# Designing a minibinder for a CarD-like domain

A tryptophan juts from a helix of our target, a CarD-like/TRCF RNAP-interacting domain-containing protein from Bacillaceae. The starting binder, two helices joined by a loop, lies against it and reaches across to the target's strands. Structures and outcomes here are computed rather than measured, with each effect resting on a prediction of the interface.

Target: MFKIGDKIFYPMHGAGEIKGIENKEVLGRTQPYYLINIPISNLNVMVPVKNAQKLGIRPLTDPTRLDEILITLHERQIDSDIPWKDRFKIIMEKIKSGNIQDTATIYKYLLDRSKEKTLNTNEKALLSKVHKFLISEICMIQNINENEAEHLLIS

Starting binder: NNNDEIIALLAEIYAILYKYYMDQLEDLAREDGGDDGESEKEFEKLFAEFLKLMDEDENIMYELSQ

This is the structural model for those sequences.
Amino acid sequence: MFKIGDKIFYPMHGAGEIKGIENKEVLGRTQPYYLINIPISNLNVMVPVKNAQKLGIRPLTDPTRLDEILITLHERQIDSDIPWKDRFKIIMEKIKSGNIQDTATIYKYLLDRSKEKTLNTNEKALLSKVHKFLISEICMIQNINENEAEHLLIS
Amino acid sequence: NNNDEIIALLAEIYAILYKYYMDQLEDLAREDGGDDGESEKEFEKLFAEFLKLMDEDENIMYELSQ
């Protein structure tokens, strides 16, 4: 159960803050909703409290863990070509998990791949999305602007 | 109010579609013997639809916030 002021990550939307918890009547049913502000996308959303876990909404990654992930990102390269099927199996498993480490792994993989090959349309779109999600979460964890978060990712 | 109802319904529909696409893409990625050009095209098409769903949901939520 999140409380007002909690900072969270909403998979496929970005990092946000719980601004309120309000009972709302929808289709004759009254239930509690989280009111969430997501700055990177300039969104205010309402999510039924009962749906938060199903949607994969989680607390932000702690700063120490983020530091470890950024160090690993800087030091590692993914050099091997892998068949499309094995590649997408790995990508789908990491998208499903939704955690920042798996998102960073996708980002690094696609970024490194883009230096060796022209990415296809789906790969470009996925790279853009995972980049945005990383920036969104880093900004909120470290309380820094997007340019500062970009510098942490660029290596 | 009516806007709150629309937003809540959209959130539930998005969750259903998100899970549908995730399950379908995961199943296609796990299929044995589907390592041919036709299977790759099917996966790429479905993955493009998944990515578009996320873009369209974000756009709709932005428009509703205006």
């Amino acid at each position: 159960m999140f409380k007002i002021g909690d900072k969270i990550f909403y998979p496929m939307h970005g990092a946000g803050e719980i601004k309120g918890i309000e009972n709302k009547e929808v289709l004759g049913r009254t239930q509690p909703y989280y009111l969430i502000n997501i700055p990177i996308s300039n969104l205010n959303v309402m999510v039924p409290v009962k749906n938060a876990q199903k949607l994969g909404i989680r607390p932000l990654t702690d700063p120490t863990r983020l530091d470890e992930i950024l160090i690993t990102l800087h030091e590692r390269q993914i050099d091997s070509d892998i068949p499309w099927k094995d590649r997408f199996k790995i990508i789908m498993e990491k998208i499903k998990s939704g955690n920042i480490q798996d998102t960073a792994t996708i980002y690094k993989y696609l970024l490194d791949r883009s230096k060796e090959k022209t990415l296809n349309t789906n790969e470009k779109a996925l790279l853009s999305k995972v980049h945005k999600f990383l920036i969104s979460e880093i900004c909120m964890i470290q309380n820094i602007n997007e340019n500062e978060a970009e510098h942490l990712l660029i290596s | 109010n009516n806007n709150d109802e629309i937003i809540a319904l959209l959130a539930e529909i998005y969750a259903i579609l998100y899970k549908y696409y995730m399950d379908q893409l995961e199943d296609l990625a796990r299929e044995d013997g589907g390592d041919d050009g036709e299977s790759e095209k099917e996966f790429e098409k479905l993955f493009a639809e998944f990515l578009k769903l996320m873009d369209e949901d974000e756009n709709i939520m932005y428009e509703l916030s205006q």

Every swap is in the binder. Each variant is built on and compared with the current lead, initially the starting design.

## Along the helices and the loop

Binder E5, in helix 1, grazes target E25 and V26, while E58, in helix 2, hydrogen-bonds to target S41 and forms a salt bridge with K132. Do E to Y at position 5 and E to S at position 58 hurt binding?

Prediction: yes, binding suffers. Y5 rests on target V26, but S58 loses both polar links. Serine is probably too short, though the pairing leaves the blame uncertain.

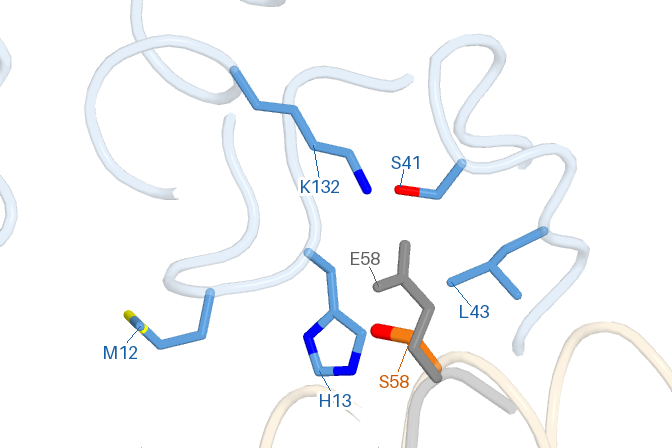
E to S at position 58 near target S41 and K132, with the old side chain gray, the new one orange and target residues blue. Each close-up shows one of several predicted models, with close polar atoms joined by dashes; some don't hold up in repeat predictions, and the text doesn't count them.

Next come Y to W at position 18, which brushes target M12 and I95, and E to L at position 40, which leans on the target's tryptophan, W84. Is this variant at least as good as the current lead?

Prediction: no, it falls short. Both new residues pack against those same partners, but binder E44 loses a hydrogen bond to target N122. Extra hydrophobic surface seems insufficient.

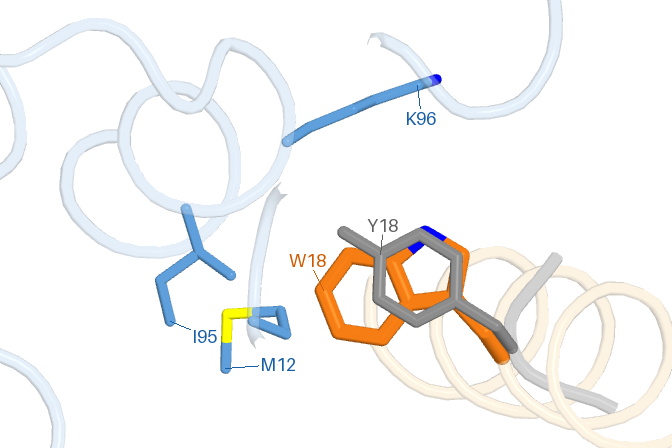
Y to W at position 18, by target M12 and I95.

Binder L25 sits against target M92, and D55 pairs with target K129. Do L to M at position 25 and D to W at position 55 make a stronger binder?

Prediction: no, a far weaker one. The binder has no reliable placement, so its contacts cannot be read. Replacing a small charge with a bulky ring is the more drastic change, but either swap could be responsible.

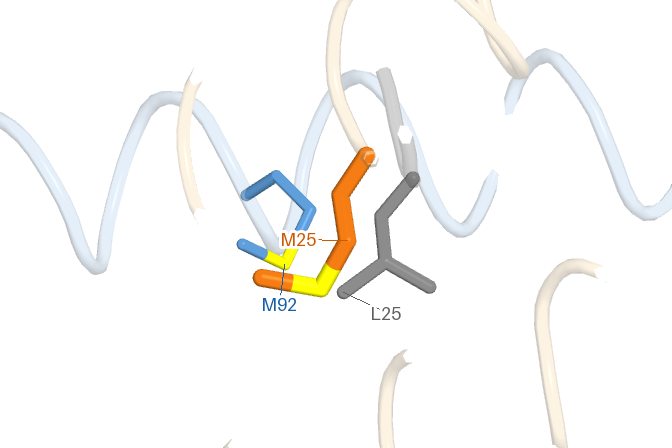
L to M at position 25, by target M92.

Binder D35, in the loop, hydrogen-bonds to target W84, and D57 does the same with target H13. Before we order D to E at position 35 with D to P at position 57, do they harm binding?

Prediction: yes, they do. Neither replacement holds a steady contact. Glutamate may overshoot, and proline both lacks a polar side chain and tends to disrupt helices.

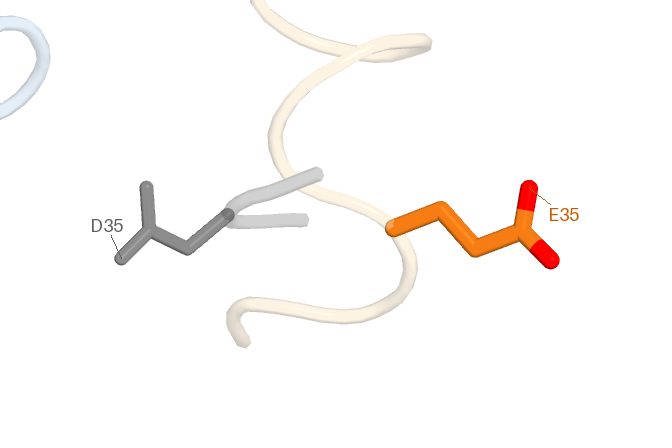
D to E at position 35, with the old binder laid onto the new pose and no target residue close enough to draw.

## Around target H13, N122 and the strands

Binder Y14 lies against target H13, and F50 against target I95. With Y to Q at position 14 and F to Y at position 50, does the variant measure up to the current lead?

Prediction: yes, it matches it, and the lead stays. Q14 hydrogen-bonds to target H13 and Y50 still meets I95, so each apparently finds a workable substitute contact.

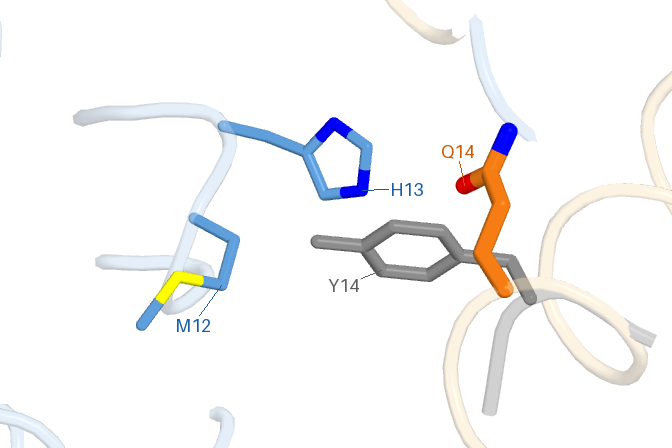
Y to Q at position 14, by target M12 and H13.

Binder A48 only skims target N122. Does A to G at position 48 strengthen binding?

Prediction: no, it binds about as well. Glycine skims the same residue, suggesting that the methyl group contributes little.

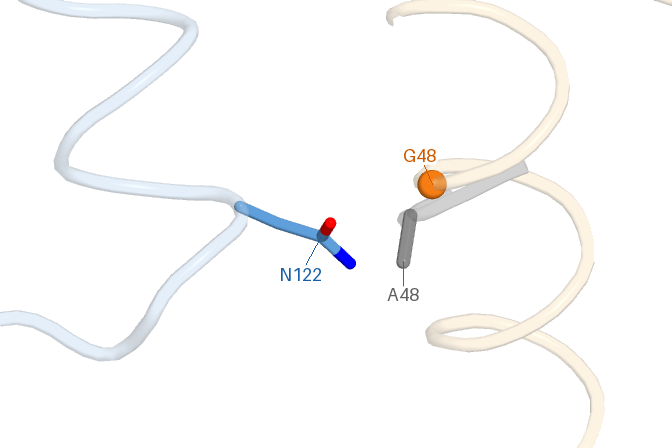
A to G at position 48, by target N122.

Binder S39 touches target W84, while E44 packs against target F88 and hydrogen-bonds to N122 through both backbone and side chain. Is there a cost to S to Q at position 39 with E to Y at position 44?

Prediction: yes, a large one. Q39 gains a hydrogen bond to target K85, but Y44 loses the side-chain bond to N122, and binder D57 lets go of target H13. Those losses may outweigh the gain.

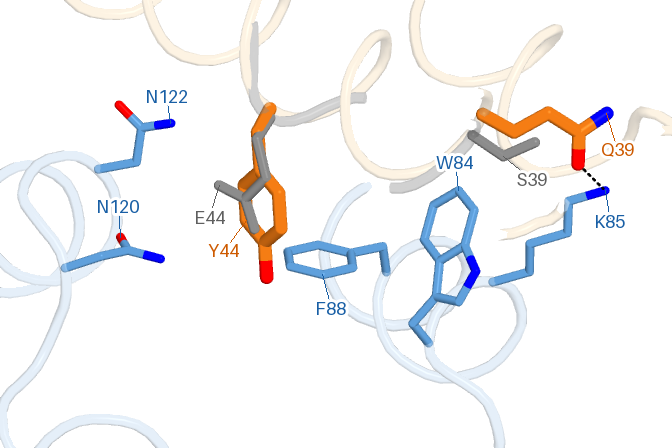
E to Y at position 44 and S to Q at position 39, by target W84, K85, F88 and N122.

Consider E to Y at position 12, which grazes target Q31, P48 and N51, plus A to L at position 48, beside target N122. Can the pair keep pace with the current lead?

Prediction: yes, it draws level without replacing it. L48 reaches target T121, Y12 hardly engages, and binder E44 loses a hydrogen bond to N122. Gains and losses plausibly cancel.

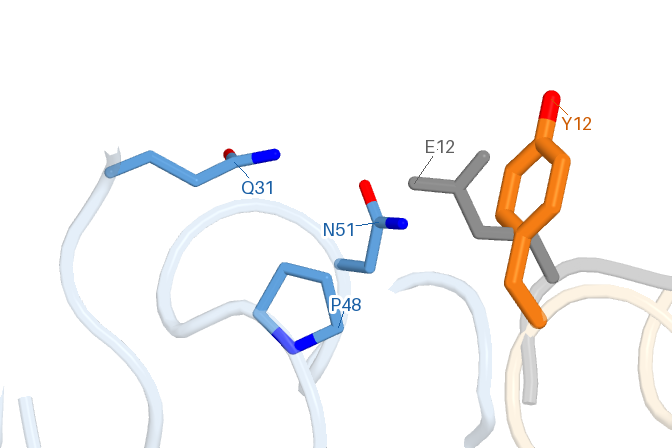
E to Y at position 12, by target Q31, P48 and N51.

Binder L9 just reaches target L27, and R30 has no consistent partner. Do L to M at position 9 and R to N at position 30 tighten binding?

Prediction: no, it is about the same. M9 packs against target V26 and L27, and N30 hydrogen-bonds to target K89. These added contacts don't explain the flat result.

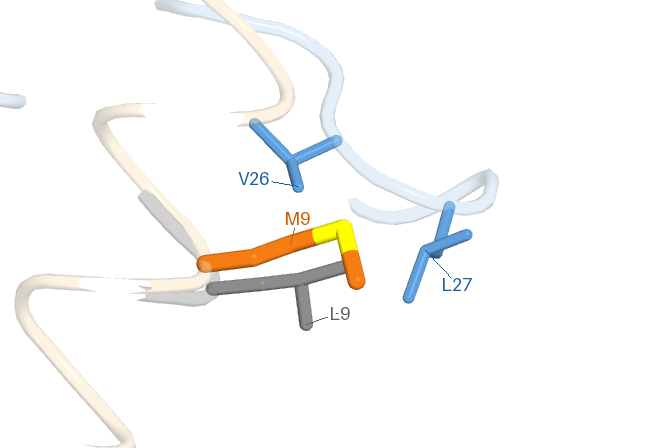
L to M at position 9, by target V26 and L27.

Binder I7 rests on target M46, and E44 bonds to target N122. Does I to E at position 7, together with E to Y at position 44, hurt binding?

Prediction: yes, binding weakens. E7 puts a charge against the methionine, and Y44 again lacks the side-chain bond. Both tyrosine variants lose ground, casting suspicion on that swap, although neither isolates it.

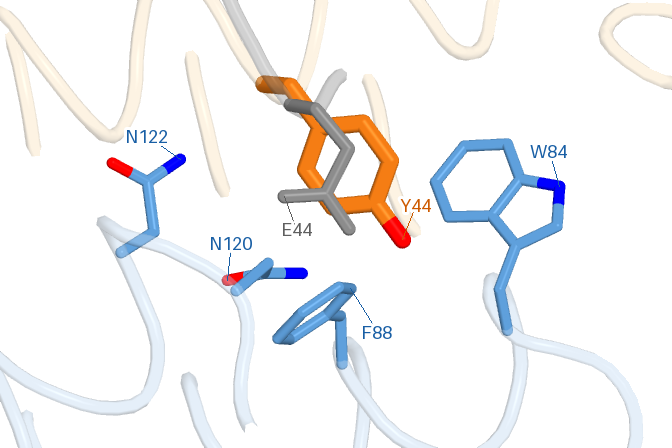
E to Y at position 44, by target F88 and N122.

## Facing target M12, F88 and M46

Now take Y to K at position 18, lightly touching target M12 and I95, with A to G at position 48, skimming target N122. Does this clear the bar set by the current lead?

Prediction: yes, and surpasses it, becoming the new lead. K18 hydrogen-bonds to target H13. Since the glycine was neutral alone, lysine probably deserves the credit: its long, flexible chain can bring a donor to the histidine.

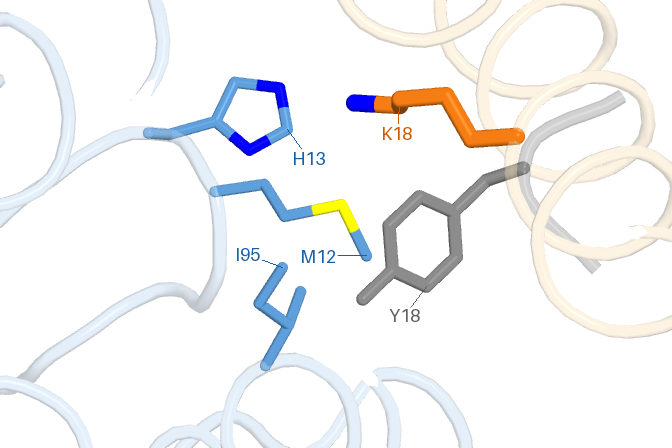
Y to K at position 18, by target M12, H13 and I95.

Binder A29, late in helix 1, touches only target K89. Is the variant with A to L at position 29 a stronger binder?

Prediction: yes, stronger, and it is carried forward. L29 nestles among target W84, K85, F88, K89 and M92. Leucine likely fills a hydrophobic hollow, lined partly by lysine stems, that alanine leaves open.

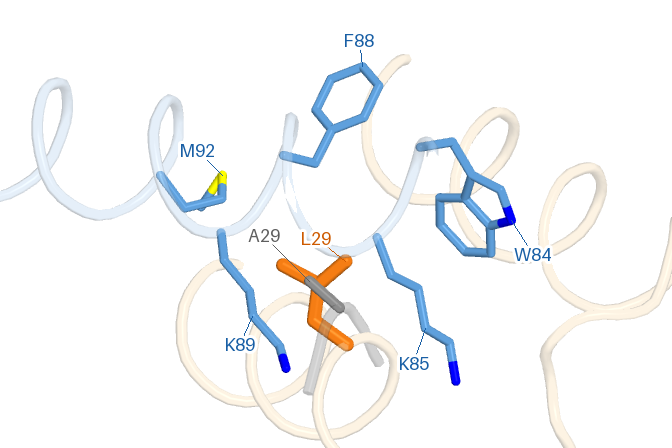
A to L at position 29, by target W84, K85, F88, K89 and M92.

Binder E26 forms a salt bridge with target K96. Does E to F at position 26 damage binding?

Prediction: no, it is essentially neutral, and the lead keeps its glutamate. F26 lies across target M92, E93 and K96, so packing seems to compensate for the lost charge pair.

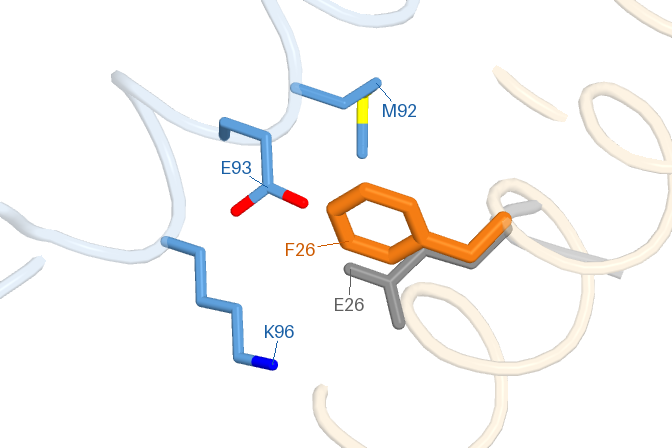
E to F at position 26, by target M92, E93 and K96.

Binder A11 grazes target M46, and Y62 rests on target N42. Do A to T at position 11 and Y to K at position 62 hold up against the current lead?

Prediction: yes, they beat it, and both are kept. T11 packs against target M46 and hydrogen-bonds to its backbone, while K62 lies along target S41 and L43. Threonine's methyl and hydroxyl suit an exposed strand, but either swap could drive the gain.

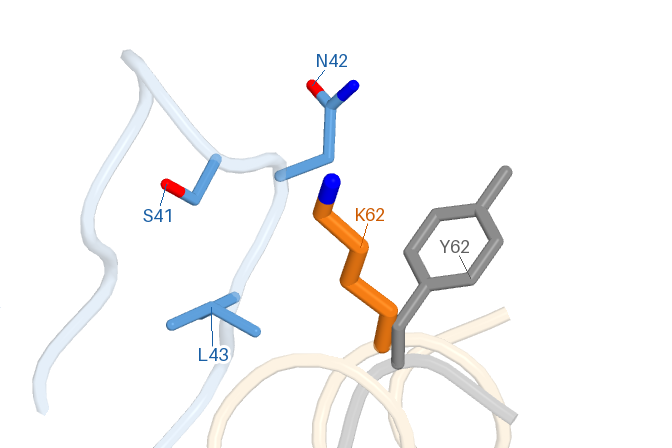
Y to K at position 62, by target S41, N42 and L43.

## Polar contacts and the hydrophobic hollow

Binder E44 hydrogen-bonds to target N122, and D57 to target H13. Do E to Q at position 44 and D to K at position 57 improve binding?

Prediction: no, this is a weaker binder. Both positions keep their bonds, but binder K18 loses hold of target M12 and H13. The two lysines may compete for the histidine.

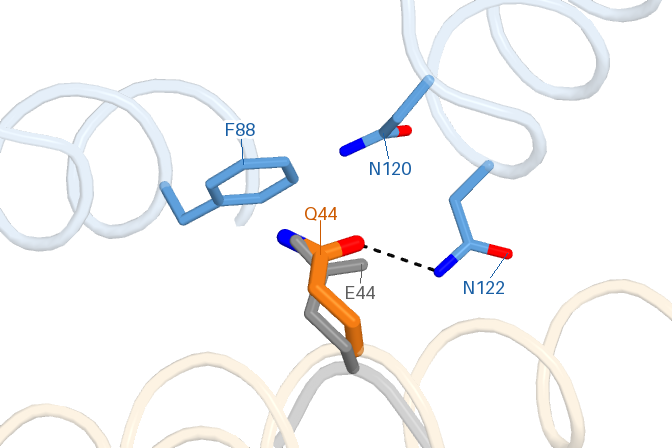
E to Q at position 44, by target F88 and N122.

Binder L29 occupies the hollow by target F88 and M92, and S65 hydrogen-bonds to the backbone of target N44. Would L to R at position 29 with S to E at position 65 set binding back?

Prediction: yes, it would. E65 adds a bond to target N44, but R29 no longer reaches M92. A positive charge between target K85 and K89 is the likelier culprit.

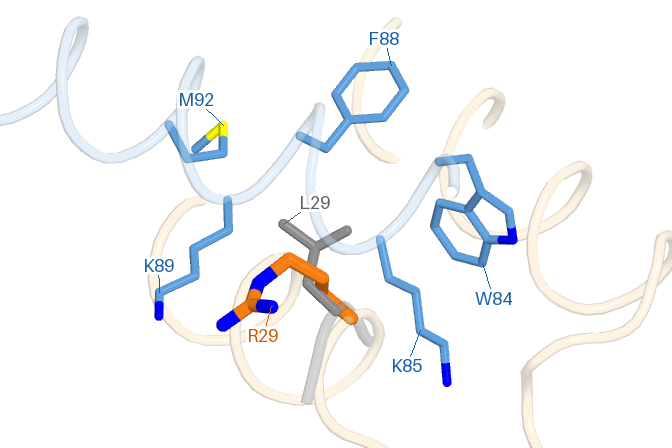
L to R at position 29, by target K85, F88, K89 and M92.

What about E to Q at position 44 alone, where the glutamate bonds to target N122? Is that as good as the current lead?

Prediction: yes, it ties, leaving the lead unchanged. Glutamine preserves the bonds, so charge seems dispensable here. This points to K57 as the trouble in the earlier pair.

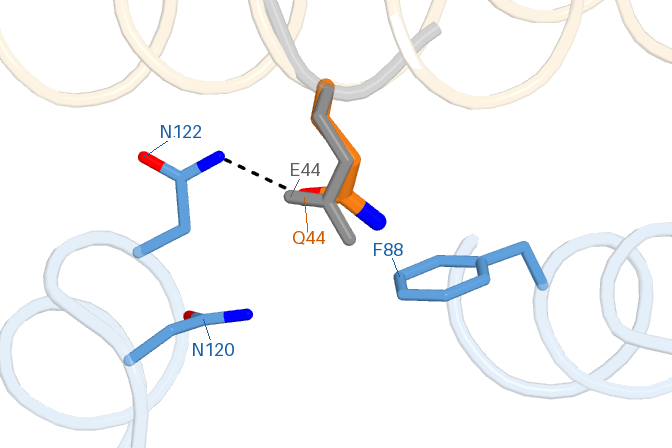
E to Q at position 44, by target N120 and N122.

Binder D55 makes a salt bridge with target K129. Does D to Q at position 55 bind more tightly?

Prediction: no, about equally, and it is not adopted. Q55 hydrogen-bonds to that lysine while binder E58 picks up the salt bridge, which may cushion the change.

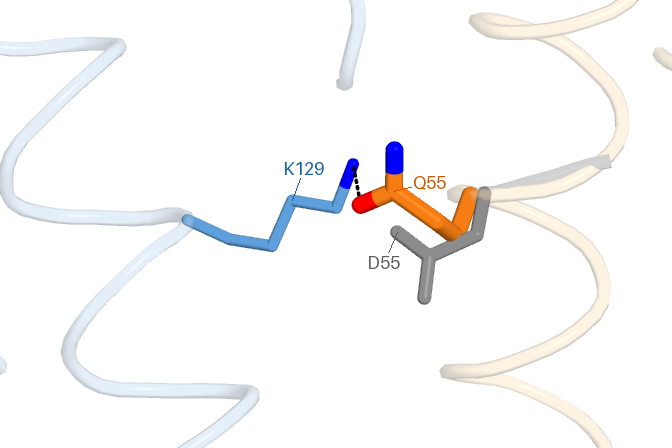
D to Q at position 55, by target K129.

Binder K18 touches target M12 and bonds to H13, and D35 bonds to target W84. Do K to W at position 18 and D to G at position 35 hurt?

Prediction: yes, binding drops. W18 keeps only the packing against target M12, and G35 has no stable contact. Either lost hydrogen bond could account for it.

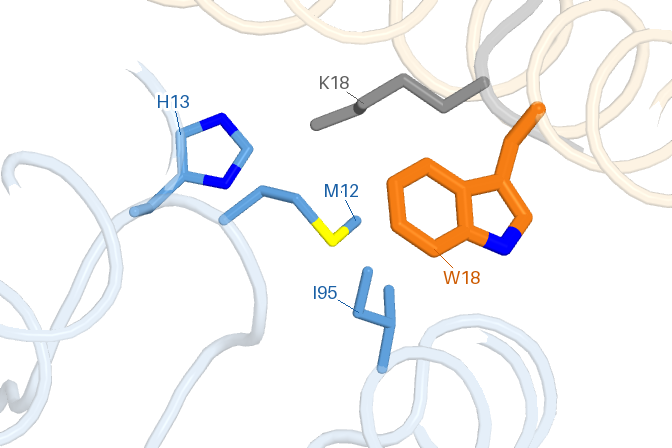
K to W at position 18, by target M12, H13 and I95.

## What this target wants

The best design carries T11, K18, L29, G48 and K62. It is predicted to bind far better than the start, with a confidently modelled interface.

Final binder: NNNDEIIALLTEIYAILKKYYMDQLEDLLREDGGDDGESEKEFEKLFGEFLKLMDEDENIMKELSQ

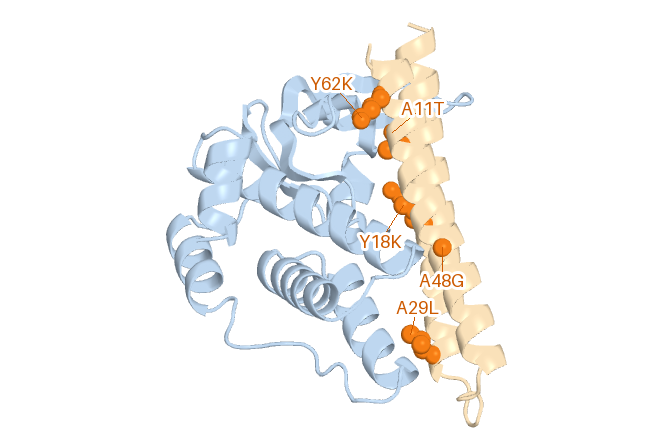
The final complex, with the target pale blue, the binder pale orange and side chains that differ from the start as orange spheres.

The predictions favor hydrophobic packing on the target helix bearing W84, F88 and M92. Leucine at binder position 29 is the clearest gain, alongside M22, L25, F43 and F47. Along the target's strands, they favor binder I7 and T11 against M46, and K62 beside S41 and L43, though these were never tested singly.

Around that packing, the predictions favor well-placed polar groups on the binder: K18 and D57 for target H13, D35 for target W84, E or Q at 44 for target N122, D or Q at 55 for target K129, and E58 for target S41 and K132. Binder positions 26 and 48 look tolerant.

They argue against large aromatics at binder positions 18, 44 and 55, positive charge at 29 or 57, proline at 57, and replacing D35 or shortening E58. Most of these warnings come from paired swaps, so individual blame remains an inference.